# Fitting a helical minibinder to a CdiA-CT RNase A domain

A proline sits in a loop of the target, with a tryptophan and a phenylalanine from the starting binder resting against it. The target is a CdiA-CT RNase A domain-containing protein from Pseudomonas, and the binder is a 64-residue helical miniprotein. Nothing here is measured in a lab: all structures and binding outcomes are computed.

Target sequence: MHYNRHRYYDPRLGRYLTPDPIKLGGGLNQYQYVPNPTGWVDPLGLACNPCPGAIQADGPYSEIVPGGGLRANDSRGGHVYKKHVERSEAQLRDRLKAEPNIPIASTFLTRTEAESAISRVIKNNQNKIDSFLKGKGKKFVINEPTTAPAGVGVIRQSGKLEPLFSIRLIIQREEKTPLGYFILTGFVNDK

Starting binder: PSPEFRELMRRLIRRYRQITDPELKMEWRRFILTLYRVMNRDASEAAEAIEAGSASLERELLNN

Modelled complex:
Amino acid sequence: MHYNRHRYYDPRLGRYLTPDPIKLGGGLNQYQYVPNPTGWVDPLGLACNPCPGAIQADGPYSEIVPGGGLRANDSRGGHVYKKHVERSEAQLRDRLKAEPNIPIASTFLTRTEAESAISRVIKNNQNKIDSFLKGKGKKFVINEPTTAPAGVGVIRQSGKLEPLFSIRLIIQREEKTPLGYFILTGFVNDK
Amino acid sequence: PSPEFRELMRRLIRRYRQITDPELKMEWRRFILTLYRVMNRDASEAAEAIEAGSASLERELLNN
């Protein structure tokens, strides 16, 4: 099936996740000014990220993770999109069965939310990332609490499906990329 | 829908009702509605039962 496997969740048409009543709060007007959303799908994959005038999550174009988005980072060896985005409760429980050593299996709800949330974590920690890139370490770990839930997860200890309020991000040094790193993993966490 | 999902939704709505900061409340509402839609879209029989509760849920969330 080639509805672009992700068209359904694509904000452009799948704005079902943006029911107009929710978006009718005073924030609507701040979304109007999406810069060129096609810059992200640039064949170079090196178009600005985030682009100048990065869009808010209201339009067909969302802010995407540096390095060309989560898929591009997964292509470099990451596994955020593959393991931690849009997973069902059944998939989370199956993952707990398959990986007995993890204490939690979690997911961001949508690709758009994952892209936006992880981009925000990177922005909030850019100075630390810059310092990391000037050093010699291979990986840098970021843990960022949130005030609203960032996703959900099944906790092994309780078996419960819980809202989660932290994001753990691991970037890996990669000097061949323009950024000098790629995102190795990122997931919603309980700490 | 699983019992765990229903319990999660009840807990989220309860906390949402207690939020007074308008911007935080909007973020929680967006999360709850997104969670509902993502977790329920694939089962027609379950969707029918959820849709009945869904209408009630949407009224609660929209009447903040």

That proline is P149. The binder's second helix lies across it and target residues L109 and V152, while the first helix meets a target strand at L161, E162 and P163. Residues numbered above 64 belong to the target, and the rest to the binder unless noted. Each variant is built on and compared with the current lead, initially the starting design, and its mutations carry forward only if it ranks higher.

## The aromatic pair at P149

The first variant combines R11K, M26T and W28D, and ranks about level with the start. K11 preserves the salt bridge to E162, and position 26 has no steady contact either way. W28 lies against A148, P149 and F165 and hydrogen-bonds to the T147 backbone, whereas aspartate only grazes A148 and P149. The binder shifts, possibly compensating as R15 bonds to that backbone and L8 reaches V152.

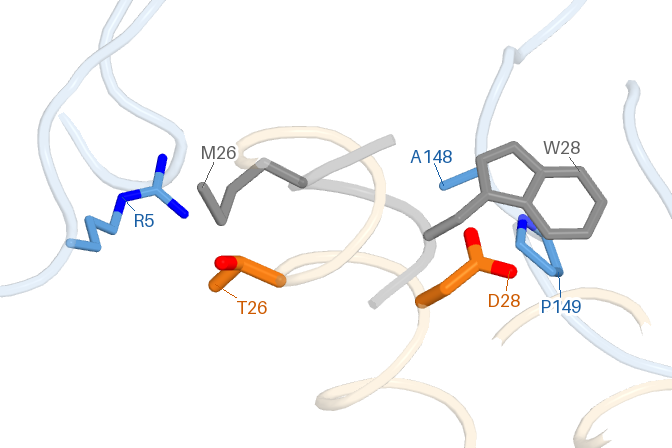
W28D and M26T with target residues R5, A148 and P149, showing old side chains in gray, new ones in orange and the target's in blue. The close-ups each come from a single predicted structure, whose polar contacts are dashed; the discussion ignores those that don't recur across predictions.

F31H with M39H scores below the current lead. F31 covers L109, P149, G151 and V152, but the smaller, more polar histidine misses V152. L35 also leaves V152 as the pose moves, and position 39 loses its faint contacts. Thinner hydrophobic packing may outweigh a new hydrogen bond from T34 to E113.

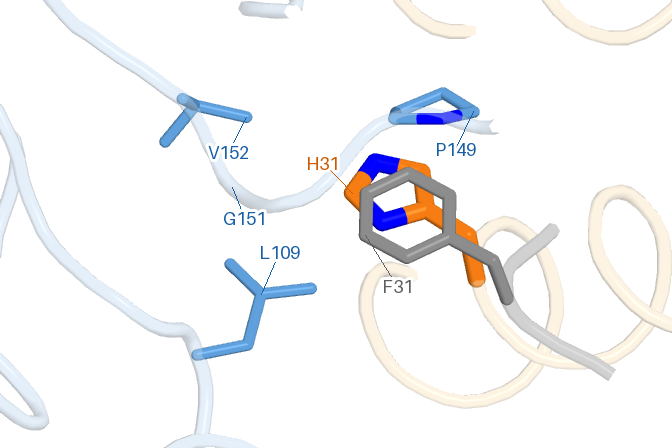
F31H beside target residues L109, P149, G151 and V152.

## Helix 1 and the target strand

L8F with D42Q is predicted to bind more tightly and becomes the current lead. Phenylalanine keeps leucine's contacts with L161, E162 and P163 and extends to V152, while position 42 has no steady partner. In the adjusted pose, E27 meets A148, F31 meets P163 and Y36 meets the target's W40, though W28 lets go of T147 and A148. Broader packing could explain the gain.

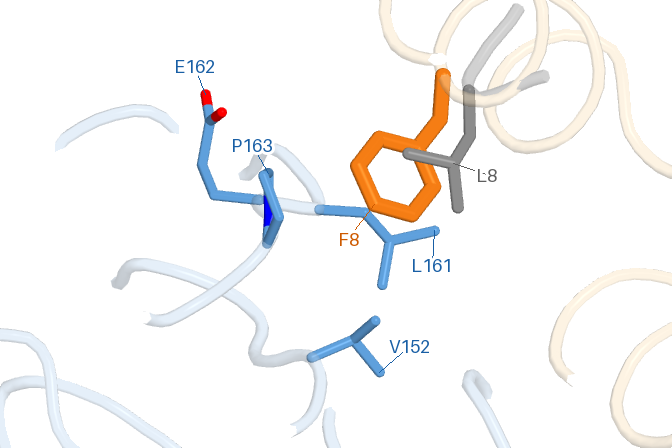
L8F with target residues V152, L161, E162 and P163.

Next, F8L with A47P ranks higher and takes over as the current lead. With leucine back, those contact changes reverse, and Q42 settles against S88. P47, in helix 3, makes no lasting target contact. This design differs from the start only by D42Q and A47P, so the progress so far does not require a ring at position 8.

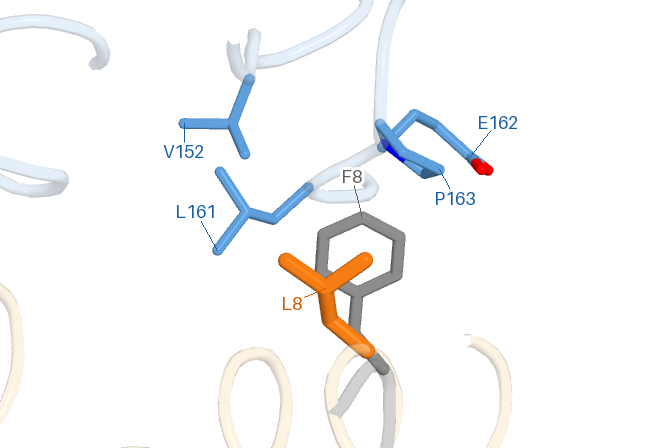
F8L with target residues V152, L161, E162 and P163.

## The binder's N terminus near E89 and R93

The calculation disfavors the combination of S2K, E4L and E27I. L4 removes a negative charge close to E89, and I27 rests against A148. However, K2 loses serine's hydrogen bond to E89, L24 leaves A148 and F31 leaves V152. These losses may dominate, though no single mutation can be blamed.

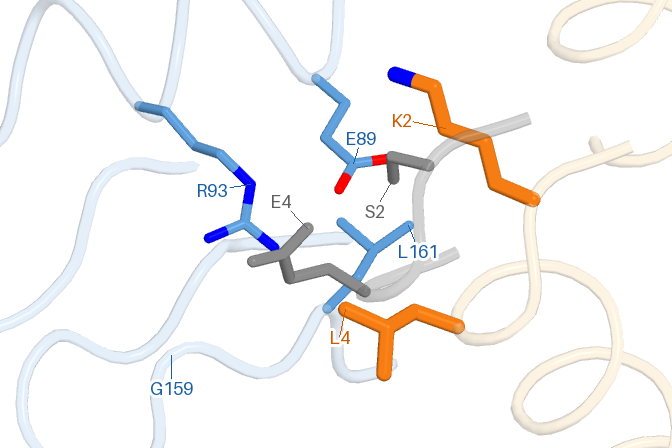
E4L and S2K near target residues E89, R93, G159 and L161.

E4F with R30S leaves the ranking essentially unchanged. F4 replaces the like-charge pairing with packing against R93, G159 and K160. R30, salt-bridged to E113 in the starting design, has no steady partner in the current lead, and neither does serine. The extra contacts bring no evident net benefit.

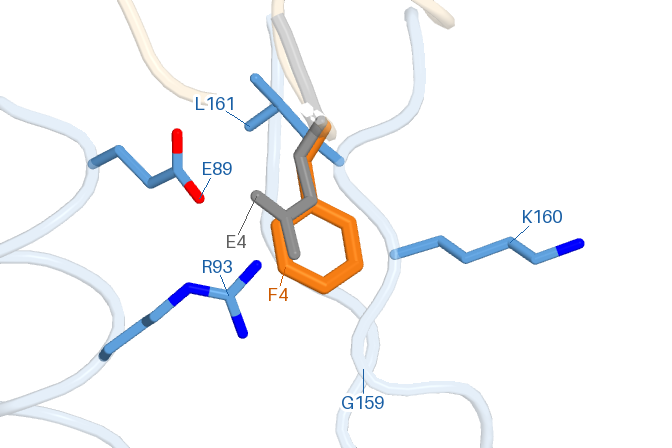
E4F among target residues E89, R93, G159, K160 and L161.

Together, E4R, W28L and R37W underperform in silico. R4 forms a salt bridge with E89 but also lies against the positive R93. L28 retains only P149 from tryptophan's contacts, and L8 loses E162. W37 reaches the target's P11 and R12, and T34 bonds to the target's Y9, apparently too little to offset the costs.

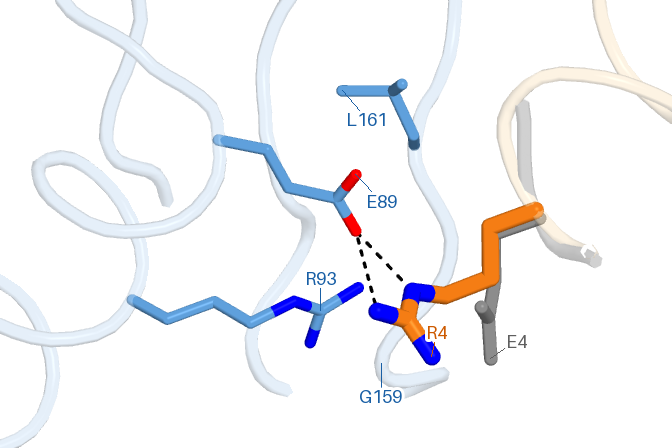
E4R with target residues E89, R93, G159 and L161.

## Helix 2 along L109

A variant carrying T34R, L35A and L61Y ranks lower. R34 keeps L109 and adds T110 and a salt bridge to E113, while the short A35 loses V152. The binder shifts, bringing M39 onto V152 and L161, and position 61 remains without a steady partner. These contacts do not readily explain the decline.

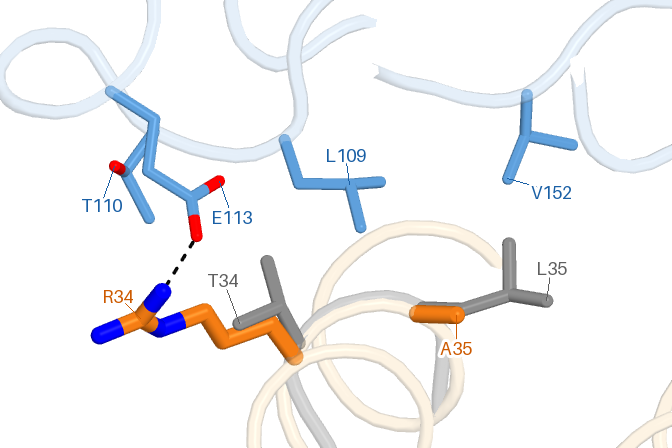
T34R and L35A beside target residues L109, T110, E113 and V152.

L35A with Q42D scores on a par with the current lead. Alanine gives up V152 and only brushes L109, while D42 stays against S88 as glutamine did. M39 finds L161 in the shifted pose, perhaps making up for some lost packing.

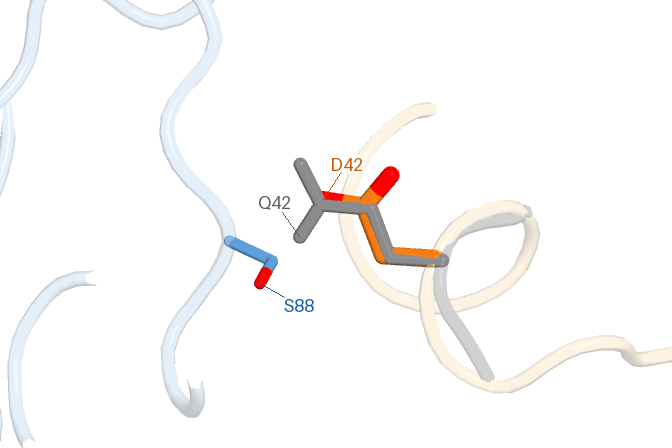
Q42D next to target residue S88.

T34V with E58F is predicted to bind far more weakly. Valine touches L109 as threonine does, and position 58 has no steady target contact before or after. The pose moves and Q42 leaves S88, but that hardly accounts for so large a drop. Losing threonine's hydroxyl or replacing a charge in helix 3 with a ring could each contribute.

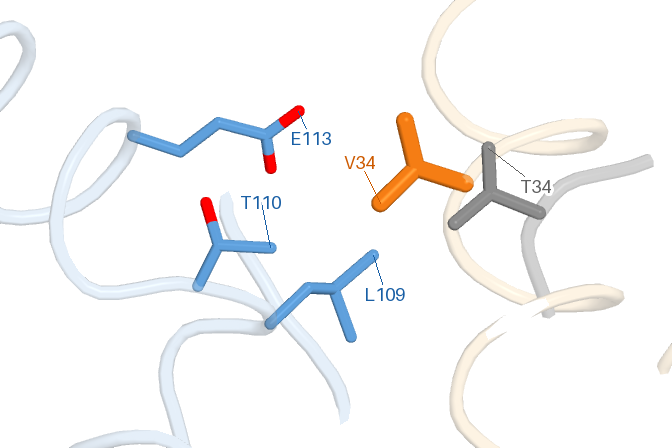
T34V with target residues L109, T110 and E113.

Pairing L35A with R59E makes little difference to the ranking. The binder adopts a different pose, in which A35 touches L109 without V152 and E59 forms a salt bridge to K83. Leucine at position 35 again looks dispensable, at least when other contacts can form.

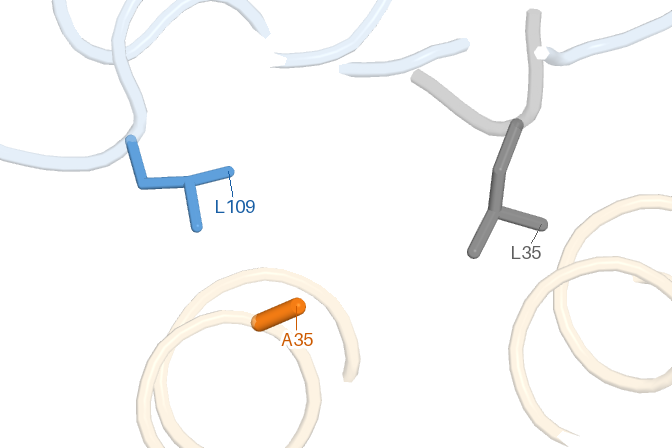
L35A beside target residue L109.

## The patch between L109 and P149

L8I with F31N scores far below the current lead. I8 keeps leucine's strand contacts, whereas N31 trades the ring's broad packing for a hydrogen bond to the P149 backbone. As the binder shifts, L24 loses A148 and L35 loses V152, although E4 pairs with R93 and E27 reaches A148. A small amide is probably a poor cover for this nonpolar patch.

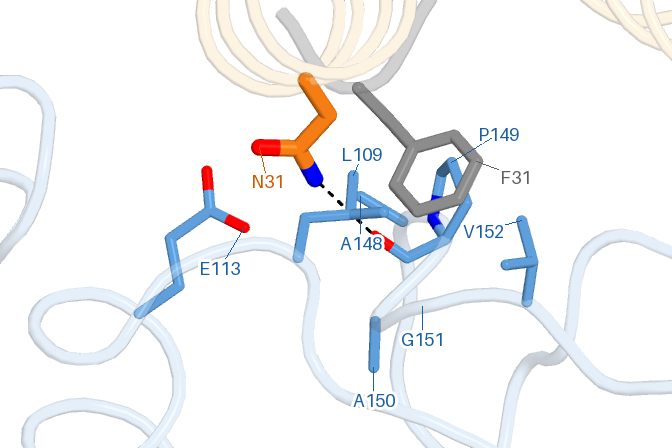
F31N among target residues L109, E113, A148, P149, A150, G151 and V152.

The combination of L24V, R30E and F31D is strongly disfavored by the calculation. D31 keeps only P149 of the ring's partners and puts a negative charge near E113. The shorter V24 loses A148 and merely skims T147, while E30 has no steady partner. Lost packing and charge repulsion are both plausible causes.

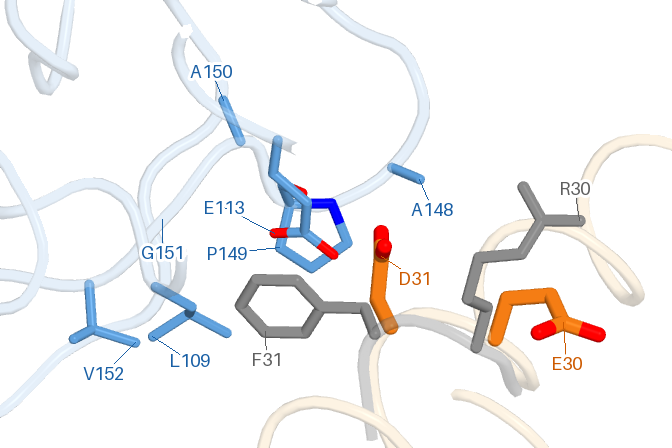
F31D and R30E with target residues L109, E113, A148, P149, A150, G151 and V152.

## Both helices around V152

L35V, Q42E and I50S together rank lower. V35 holds L109 but not V152, and E42 loses S88. L24 and W28 loosen their hold on the T147–A148 loop, while E27 gains A148, F31 gains P163 and M39 gains E89. Position 50 has no steady target contact, so any effect of serine there may act through the binder's own fold.

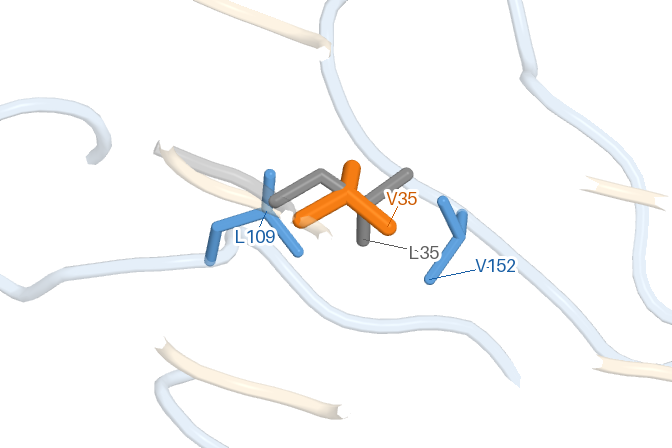
L35V with target residues L109 and V152.

The variant with L8F, L35V and S44G outperforms the current lead in silico and replaces it. V35 again gives up V152, but this time F8 reaches it. E27 gains A148, F31 gains P163 and M39 gains L161, as L24 leaves T147 and W28 leaves T147 and A148. G44, in a loop, has no steady partner. The larger residue at 8 may complement the smaller one at 35, although no variant isolates that pairing.

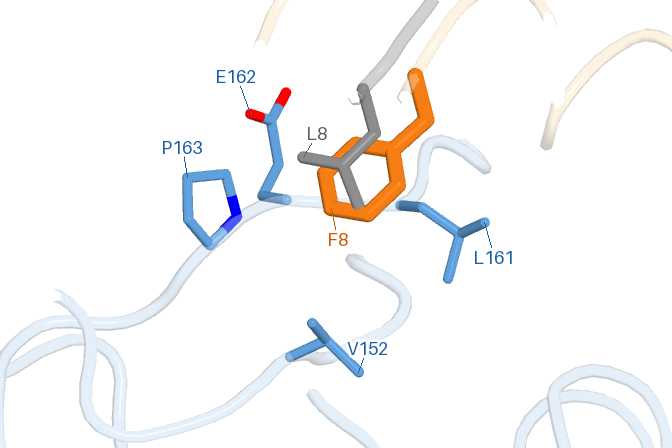
L8F against target residues V152, L161, E162 and P163.

With F5Y, F31I and Q42Y, predicted binding is far weaker. Y5 only grazes E89, and Y42 preserves glutamine's contacts with S88 and the E86 backbone. I31 keeps P149 but loses L109, G151, V152 and P163, and W28 replaces E27 against A148 as the pose shifts. Isoleucine is hydrophobic too, which suggests that the ring's size and flat shape matter.

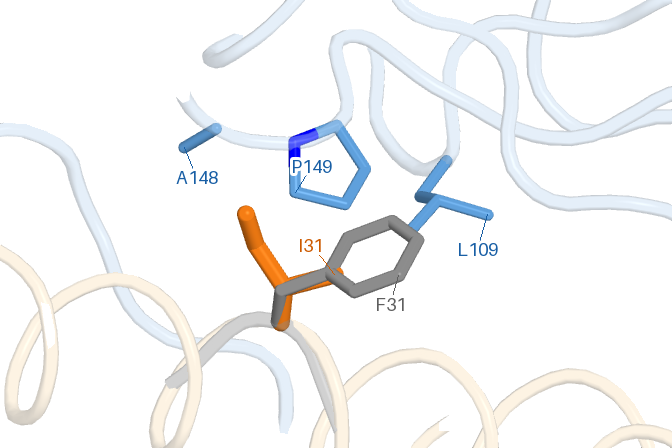
F31I beside target residues L109, A148 and P149.

## The whole interface

The best design overall carries L8F, L35V, D42Q, S44G and A47P. It ranks far above the start, and its interface is predicted with confidence.

Final binder: PSPEFREFMRRLIRRYRQITDPELKMEWRRFILTVYRVMNRQAGEAPEAIEAGSASLERELLNN

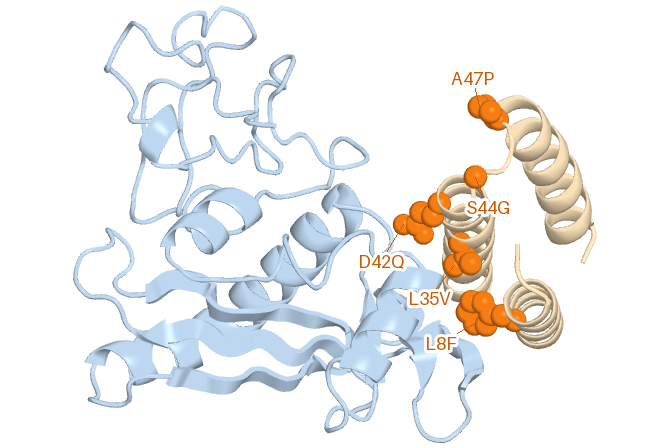
The final complex, with the target in pale blue, the binder in pale orange and side chains that differ from the start as orange spheres.

Above all, the predictions favor phenylalanine at binder position 31, spanning the target's L109, P149, G151, V152 and P163. Every variant that replaces it ranks lower, with a milder drop for the ring-shaped histidine, though each also carries other mutations.

Around that ring, they favor hydrophobic side chains: leucine or phenylalanine at 8 along the strand, L12 on P163, L24 on A148 and M39 on L161. W28 covers P149 and F165, but both it and the leucine at 35 can be replaced in some combinations. Polar residues line the edges of the best design, with S2 bonding to E89, R11 pairing with E162 and Q42 reaching the E86 backbone.

The calculations argue against polar, acidic or branched replacements at 31, and suggest keeping threonine at 34 against L109, since both variants that change it fall behind. An added salt bridge is no guarantee of a higher rank, so the safer course is to keep the target's nonpolar patch covered.